Researcher: The target is a bacterial HAD family hydrolase, possibly just one domain of it: MENRGILFDKDGTCIRFDTLWQAGLQACFETLSMLAPHHSAEIKKILAIQEQRFLQKHLLDEVLYQELYQELAQFEELVEQGISSRWLEQFFYDYLRKNLKKLEPIGDLKQLFLELKRKNYKIGLATSDTLPATMLIMEYLGLTEMFDFIATGDRYLPKPDADMLQAFCQSCQLKSTEVIMVGDSLVDVFMGTCHGKAGIGVLTGNCQSTDFENFEVAYFRDIHEIPYQELWGNTKKKKIYYF

The starting binder is a nanobody: EVQLQASGGGLVQAGGSLRLSCAASGRTSRTFAMAWFRQAPGKEREFVTAIIWPAGATSYTDSVKGRFTISRDNAKNTVYLEMNSLKPEDTAVYYCATVSAGNFNPNLNDASFDYWGQGTQVTVSS

Numbering runs sequentially along each chain, without an antibody scheme. How does the nanobody sit?

Modeller: Every structure and effect here comes from a computed prediction, and none is measured. The binder covers a largely hydrophobic patch. Its F32, in CDR1, rests against target P160, L186, V187 and F190. In CDR2, I52, A55 and A57 gather around target F190, I52 also reaches F215, and S59 meets N214 and F215.

In CDR3, A101 lies against target P160 and V187, F104 against L186, P106 against N206, C207 and D211, and L108 against F215. Binder N103 hydrogen-bonds to target K57. This design is our first reference, the best so far, on which each variant is built.

Researcher: Take the binder substitution A57P, where the CDR2 alanine touches target F190. Is it a predicted upgrade for binding?

Modeller: No, it's a large downgrade, with no reliable placement on the target. Proline removes a backbone NH and restricts the chain, which may distort the loop beside F190.

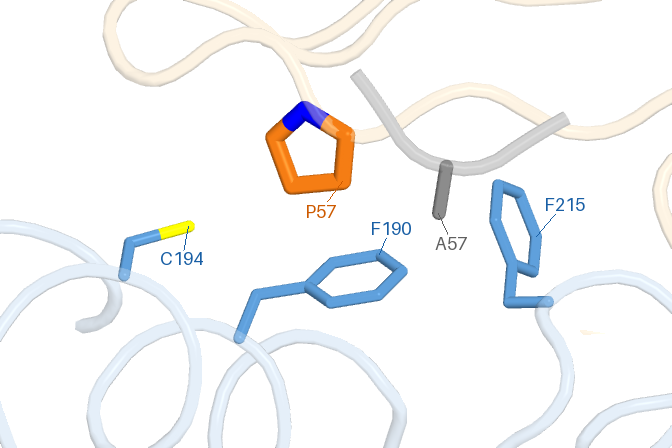
Close-up of A57P near target F190, C194 and F215, with the old side chain gray, the new one orange and target residues blue. In every panel, a dashed line is a polar contact in that particular model; the discussion ignores those that don't recur across predictions.

Researcher: T31I and A33L come together in CDR1, where neither old residue has a steady target contact. Is this variant predicted to strengthen or weaken binding?

Modeller: Predicted to strengthen it, so both substitutions enter the reference. L33 grazes target F215, while I31 still has no consistent contact. Leucine may extend the hydrophobic surface, but so faint a contact explains little, and neither substitution can take the credit alone.

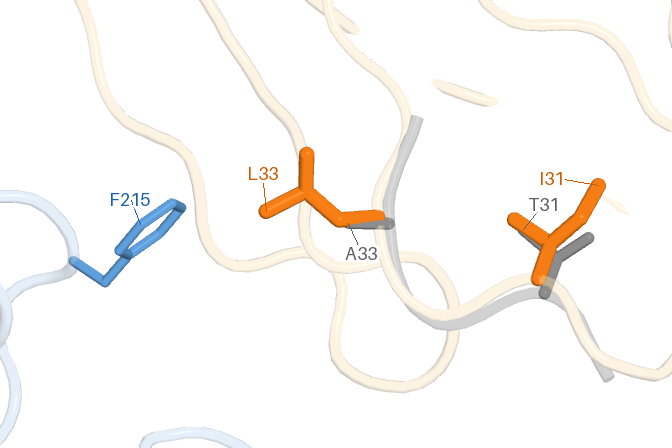
Close-up of T31I and A33L with target F215.

Researcher: Next are L33Y and A101G. Binder L33 brushes target F215, and A101 in CDR3 sits against V187. True or false: predicted binding changes very little.

Modeller: False; it deteriorates sharply, and no dependable pose emerges. Tyrosine could crowd the space that leucine fits, while glycine gives up a methyl group and could loosen CDR3. Either or both may be responsible.

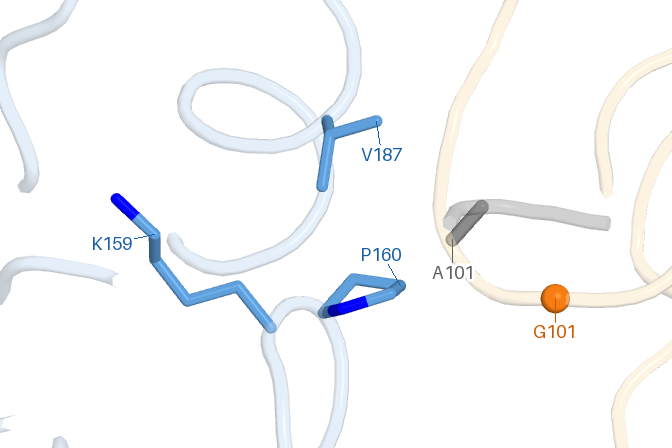
Close-up of A101G, with the variant laid onto the earlier design's pose beside target K159, P160 and V187.

Researcher: A55Y replaces another CDR2 alanine lying against target F190. Is predicted binding preserved, improved or reduced?

Modeller: Greatly reduced, and the binder's position becomes uncertain. Aromatic rings often pair well, but this spot may depend on a close fit between the loop and F190 that tyrosine disturbs.

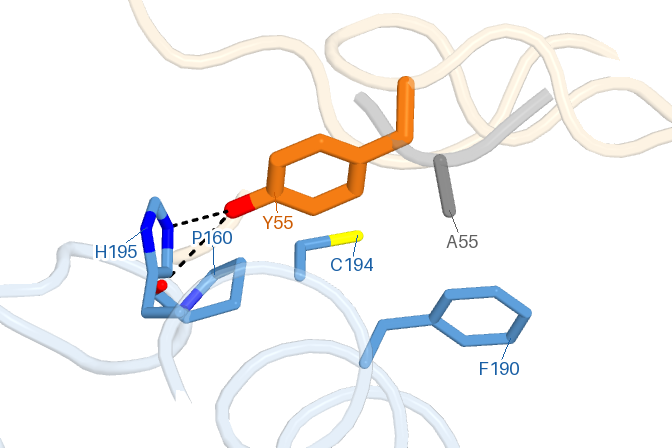
Close-up of A55Y with target P160, F190, C194 and H195.

Researcher: G102S changes a CDR3 glycine that makes a backbone hydrogen bond to target K57. True or false: the variant is expected to bind less tightly than the reference.

Modeller: False; it is expected to bind more tightly, and becomes the reference. S102 only skims target K57 and L59, and binder N103 loses a hydrogen bond it had been making to target R53, so the contacts don't explain the gain. Perhaps replacing flexible glycine steadies the loop.

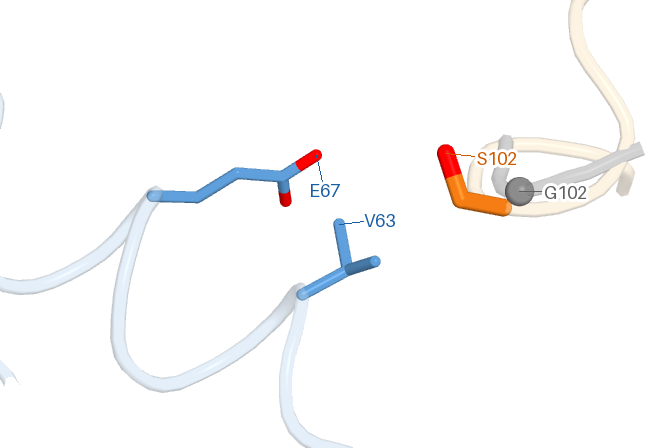
Close-up of G102S with target V63 and E67.

Researcher: Consider I52L with S59E, both in CDR2. I52 contacts target F190 and F215. S59 lies against N214 and F215 and hydrogen-bonds to the N214 backbone. Would this be a stronger or weaker candidate?

Modeller: Much weaker, the prediction suggests, with no convincing pose. Leucine branches differently from isoleucine and may fit poorly against the two rings. Glutamate replaces a small hydrogen-bond donor with a longer, charged group. This variant cannot separate the two effects.

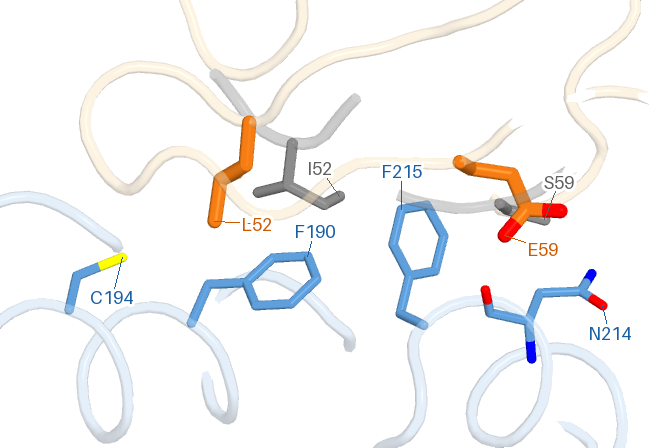
Close-up of I52L and S59E with target F190, C194, N214 and F215.

Researcher: Now I52Y with P54V, also in CDR2. I52 meets the two target phenylalanines, and P54 just grazes P160 and C194. Is that an upgrade in predicted binding?

Modeller: No, it's a steep downgrade, and the complex has no trustworthy arrangement. Tyrosine may be the wrong shape for the space isoleucine fills, though valine's contribution is unresolved.

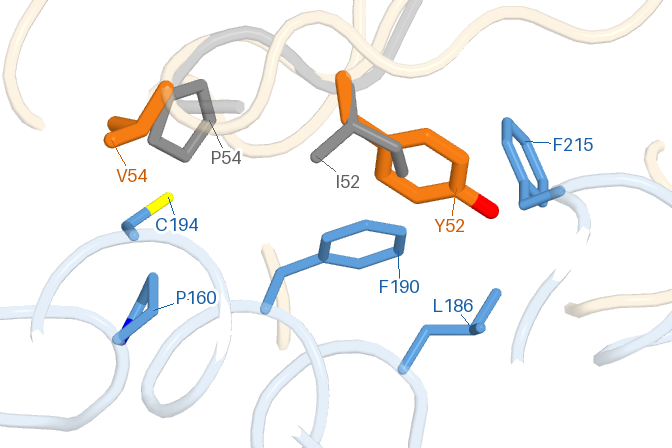
Close-up of I52Y and P54V, with the variant laid onto the earlier design's pose beside target P160, L186, F190, C194 and F215.

Researcher: L108V shortens the CDR3 leucine that leans on target F215. Is it predicted to strengthen or weaken binding?

Modeller: Predicted to weaken it. V108 has no steady target contact, and binder F104 loses a contact with target V187, although S102 gains a backbone hydrogen bond to K57. Valine is probably too short to reach the F215 ring.

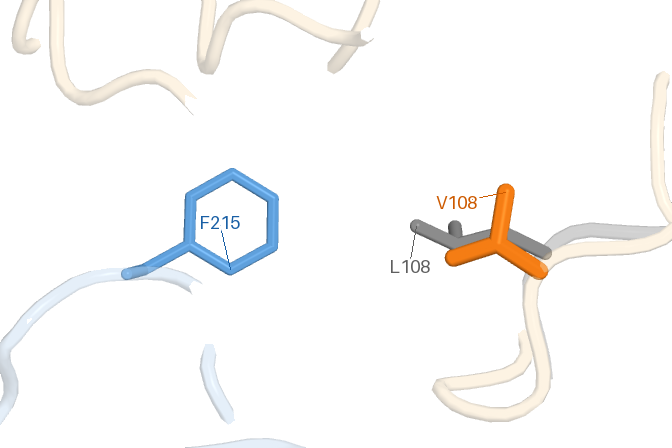
Close-up of L108V with target F215.

Researcher: A55P returns to the alanine beside target F190. True or false: computed binding changes very little.

Modeller: False; it deteriorates greatly. Yet P55 touches target T193 and C194 as well as F190, and binder N103 regains its hydrogen bond to R53. The added contacts don't account for the loss. Since tyrosine also fares badly here, I infer that the loop needs a small residue with an ordinary backbone.

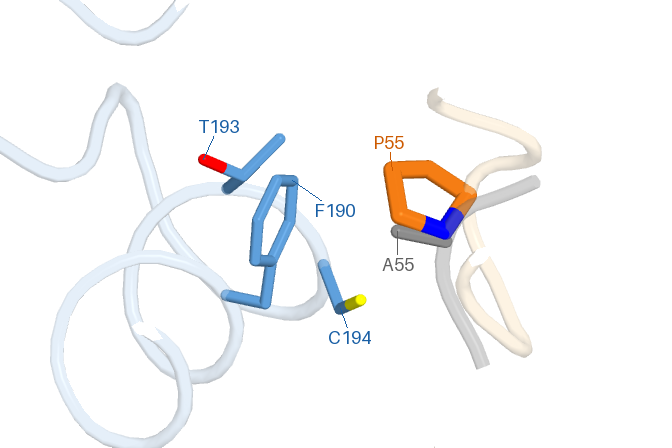
Close-up of A55P with target F190, T193 and C194.

Researcher: What about I52L alone, at the position bridging target F190 and F215? Is predicted binding preserved, improved or reduced?

Modeller: Severely reduced, again without a reliable pose. So I52L is enough to cause a loss like the one it showed with S59E. Leucine and isoleucine are isomers, which suggests that shape matters here beyond hydrophobicity. Isoleucine's branch near the backbone may suit both the rings and the binder's own fold.

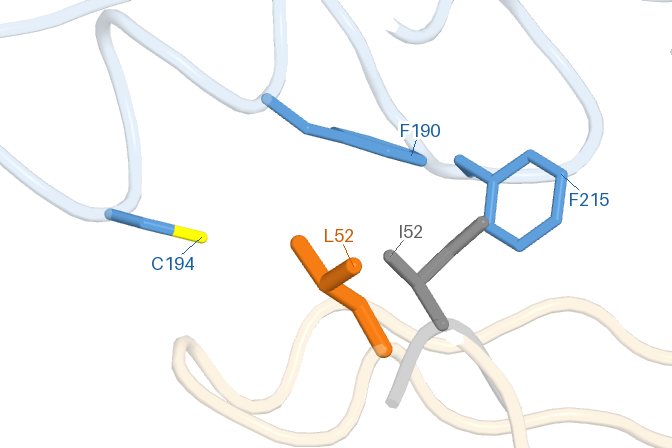
Close-up of I52L with target F190, C194 and F215.

Researcher: S102A removes the hydroxyl from the serine that skims target K57 and L59. True or false: the variant is predicted to bind less tightly than the reference.

Modeller: False; predicted binding is roughly equal, and the reference keeps serine. A102 makes a backbone hydrogen bond to K57, and binder A57 picks up target F215. The hydroxyl appears dispensable, consistent with the earlier gain coming from replacing glycine.

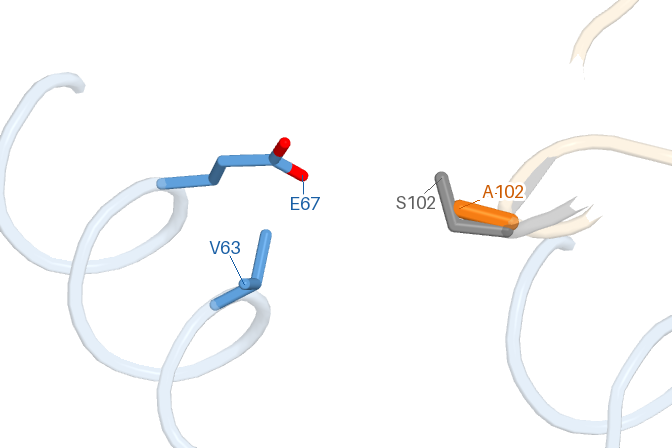
Close-up of S102A with target V63 and E67.

Researcher: P54M replaces the CDR2 proline that lightly touches target P160 and C194. Would that make a stronger or weaker candidate?

Modeller: Stronger, by the prediction, and it becomes the reference. M54 nestles against target P160, F190, C194 and H195. Binder S102 gains a backbone hydrogen bond to K57 and N103 bonds to R53, while S59 loses its bond to the N214 backbone. Methionine's long, flexible, nonpolar side chain probably fills a space that proline hardly reaches.

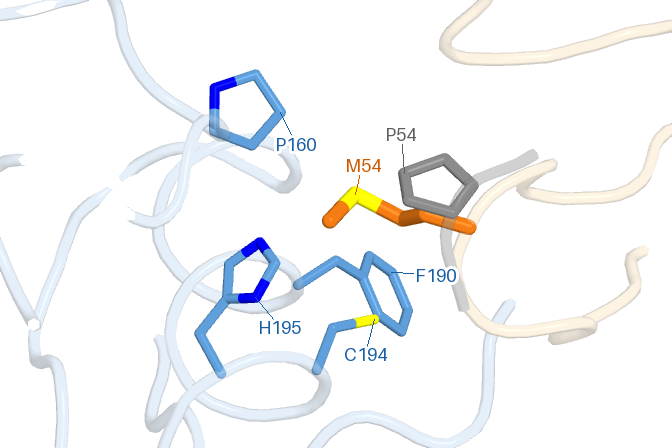
Close-up of P54M with target P160, F190, C194 and H195.

Researcher: I52W comes with T58V in CDR2. I52 rests on target F190 and F215, while T58 brushes N214 and F215. Is the pair a predicted upgrade?

Modeller: No, it's a major downgrade, with no credible placement. Tryptophan may not fit a position where even leucine is disruptive, but T58V cannot be judged separately.

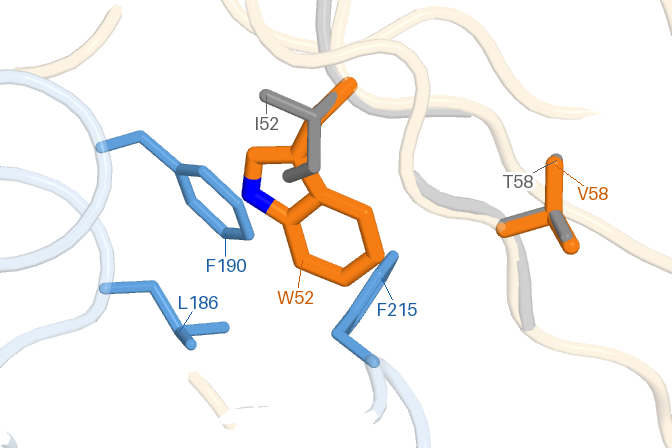
Close-up of I52W and T58V, with the variant laid onto the earlier design's pose beside target L186, F190 and F215.

Researcher: P106V changes the CDR3 proline lying against target C207 and D211. Is it predicted to strengthen or weaken binding?

Modeller: Predicted to weaken it greatly. V106 touches N206 and C207 but not D211, and over in CDR2, M54 loses target P160, F190 and C194. Proline may hold CDR3 in a shape that seats the whole binder, so replacing it could disturb distant contacts.

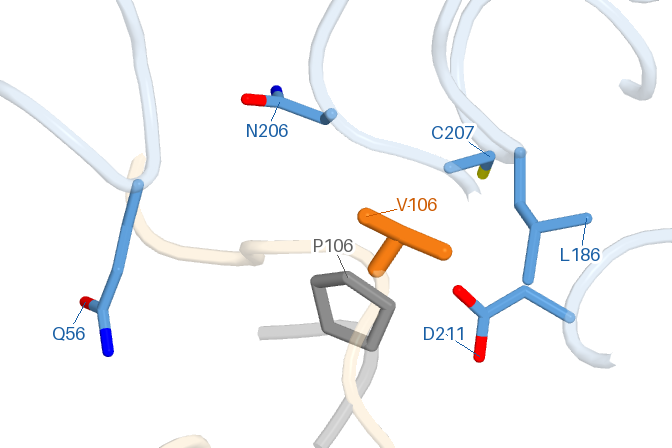
Close-up of P106V with target Q56, L186, N206, C207 and D211.

Researcher: S102D puts an acid at the position whose backbone bonds to target K57. True or false: modelled binding changes very little.

Modeller: True, and serine stays. D102 keeps the backbone hydrogen bond, with no salt bridge appearing despite the nearby lysine. Serine, alanine and aspartate perform alike, probably because this contact doesn't use the side chain.

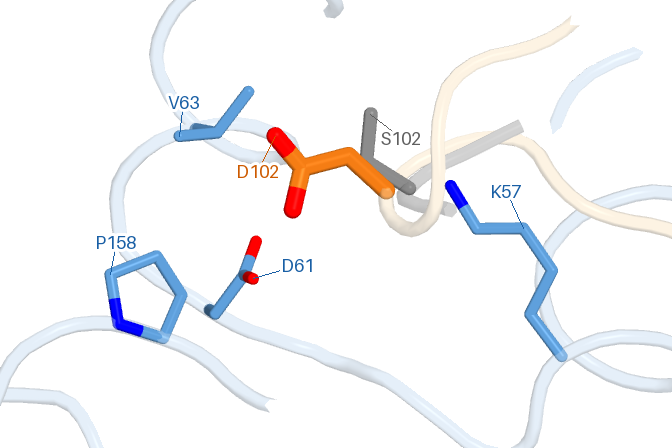
Close-up of S102D with target K57, D61, V63 and P158.

Researcher: Take S59E with F104M. S59 in CDR2 meets target N214 and F215, and F104 in CDR3 covers L186 and V187. Is predicted binding preserved, improved or reduced?

Modeller: Heavily reduced, with no settled pose. Glutamate could be too large or too charged beside F215, and methionine lacks phenylalanine's broad, rigid face. Neither substitution is isolated, so the cause remains open.

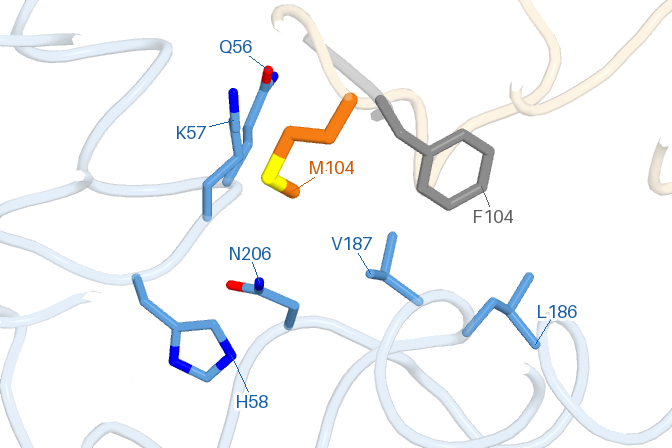
Close-up of F104M, with the variant laid onto the earlier design's pose beside target Q56, K57, H58, L186, V187 and N206.

Researcher: F32P comes with S59K. F32 in CDR1 contacts target P160, L186, V187 and F190, and S59 lies against N214 and F215. True or false: the variant is expected to bind less tightly.

Modeller: True, far less tightly in the prediction, and its placement is unreliable. Proline removes an aromatic ring from the middle of the hydrophobic patch, while lysine adds length and charge beside F215. Each is a plausible cause.

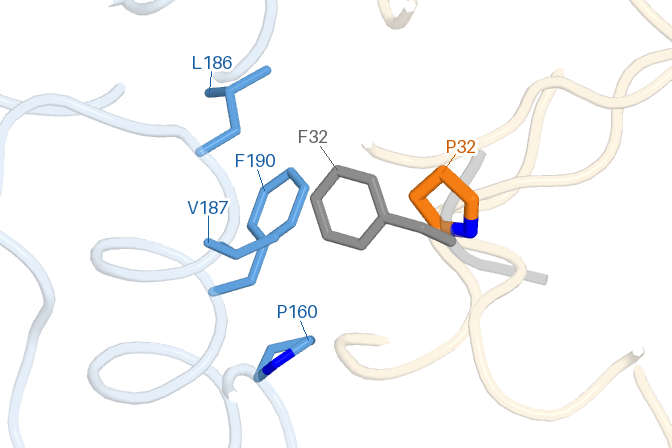
Close-up of F32P with target P160, L186, V187 and F190.

Researcher: Which design comes out best overall?

Modeller: The one carrying T31I, A33L, P54M and G102S: EVQLQASGGGLVQAGGSLRLSCAASGRTSRIFLMAWFRQAPGKEREFVTAIIWMAGATSYTDSVKGRFTISRDNAKNTVYLEMNSLKPEDTAVYYCATVSASNFNPNLNDASFDYWGQGTQVTVSS

Its predicted binding is far better than that of the starting design, and its interface is modelled with confidence.

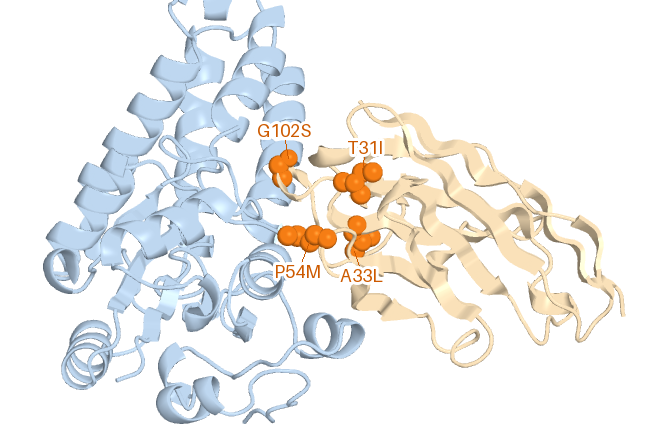
The whole final complex, with the target pale blue, the binder pale orange and side chains that differ from the start as orange spheres.

Researcher: What does this target want from a binder?

Modeller: The predictions favor close nonpolar packing around the target's helical residues L186, V187, F190 and F215, together with P160 in a neighboring loop. On the binder, that means isoleucine at 52, methionine at 54, alanines at 55 and 57, leucine's reach at 108 and proline at 106. Aromatic F32 and F104 and small S59 and A101 also carry the interface, though their importance is less certain because they change only in pairs. I31 and L33 are likewise favored only as a pair.

At the polar edge, binder N103 and N105 hydrogen-bond to target R53 and Q56. Position 102 bonds to K57 through its backbone, and serine, alanine or aspartate is favored there over glycine.

The predictions argue against proline at 55 or 57, tyrosine at 55, valine at 106 or 108, and reshaping I52, even to leucine. Long charged residues at 59 are suspect, though never isolated. Added bulk looks useful where there seems to be room, as at 54, and costly where the fit already appears close.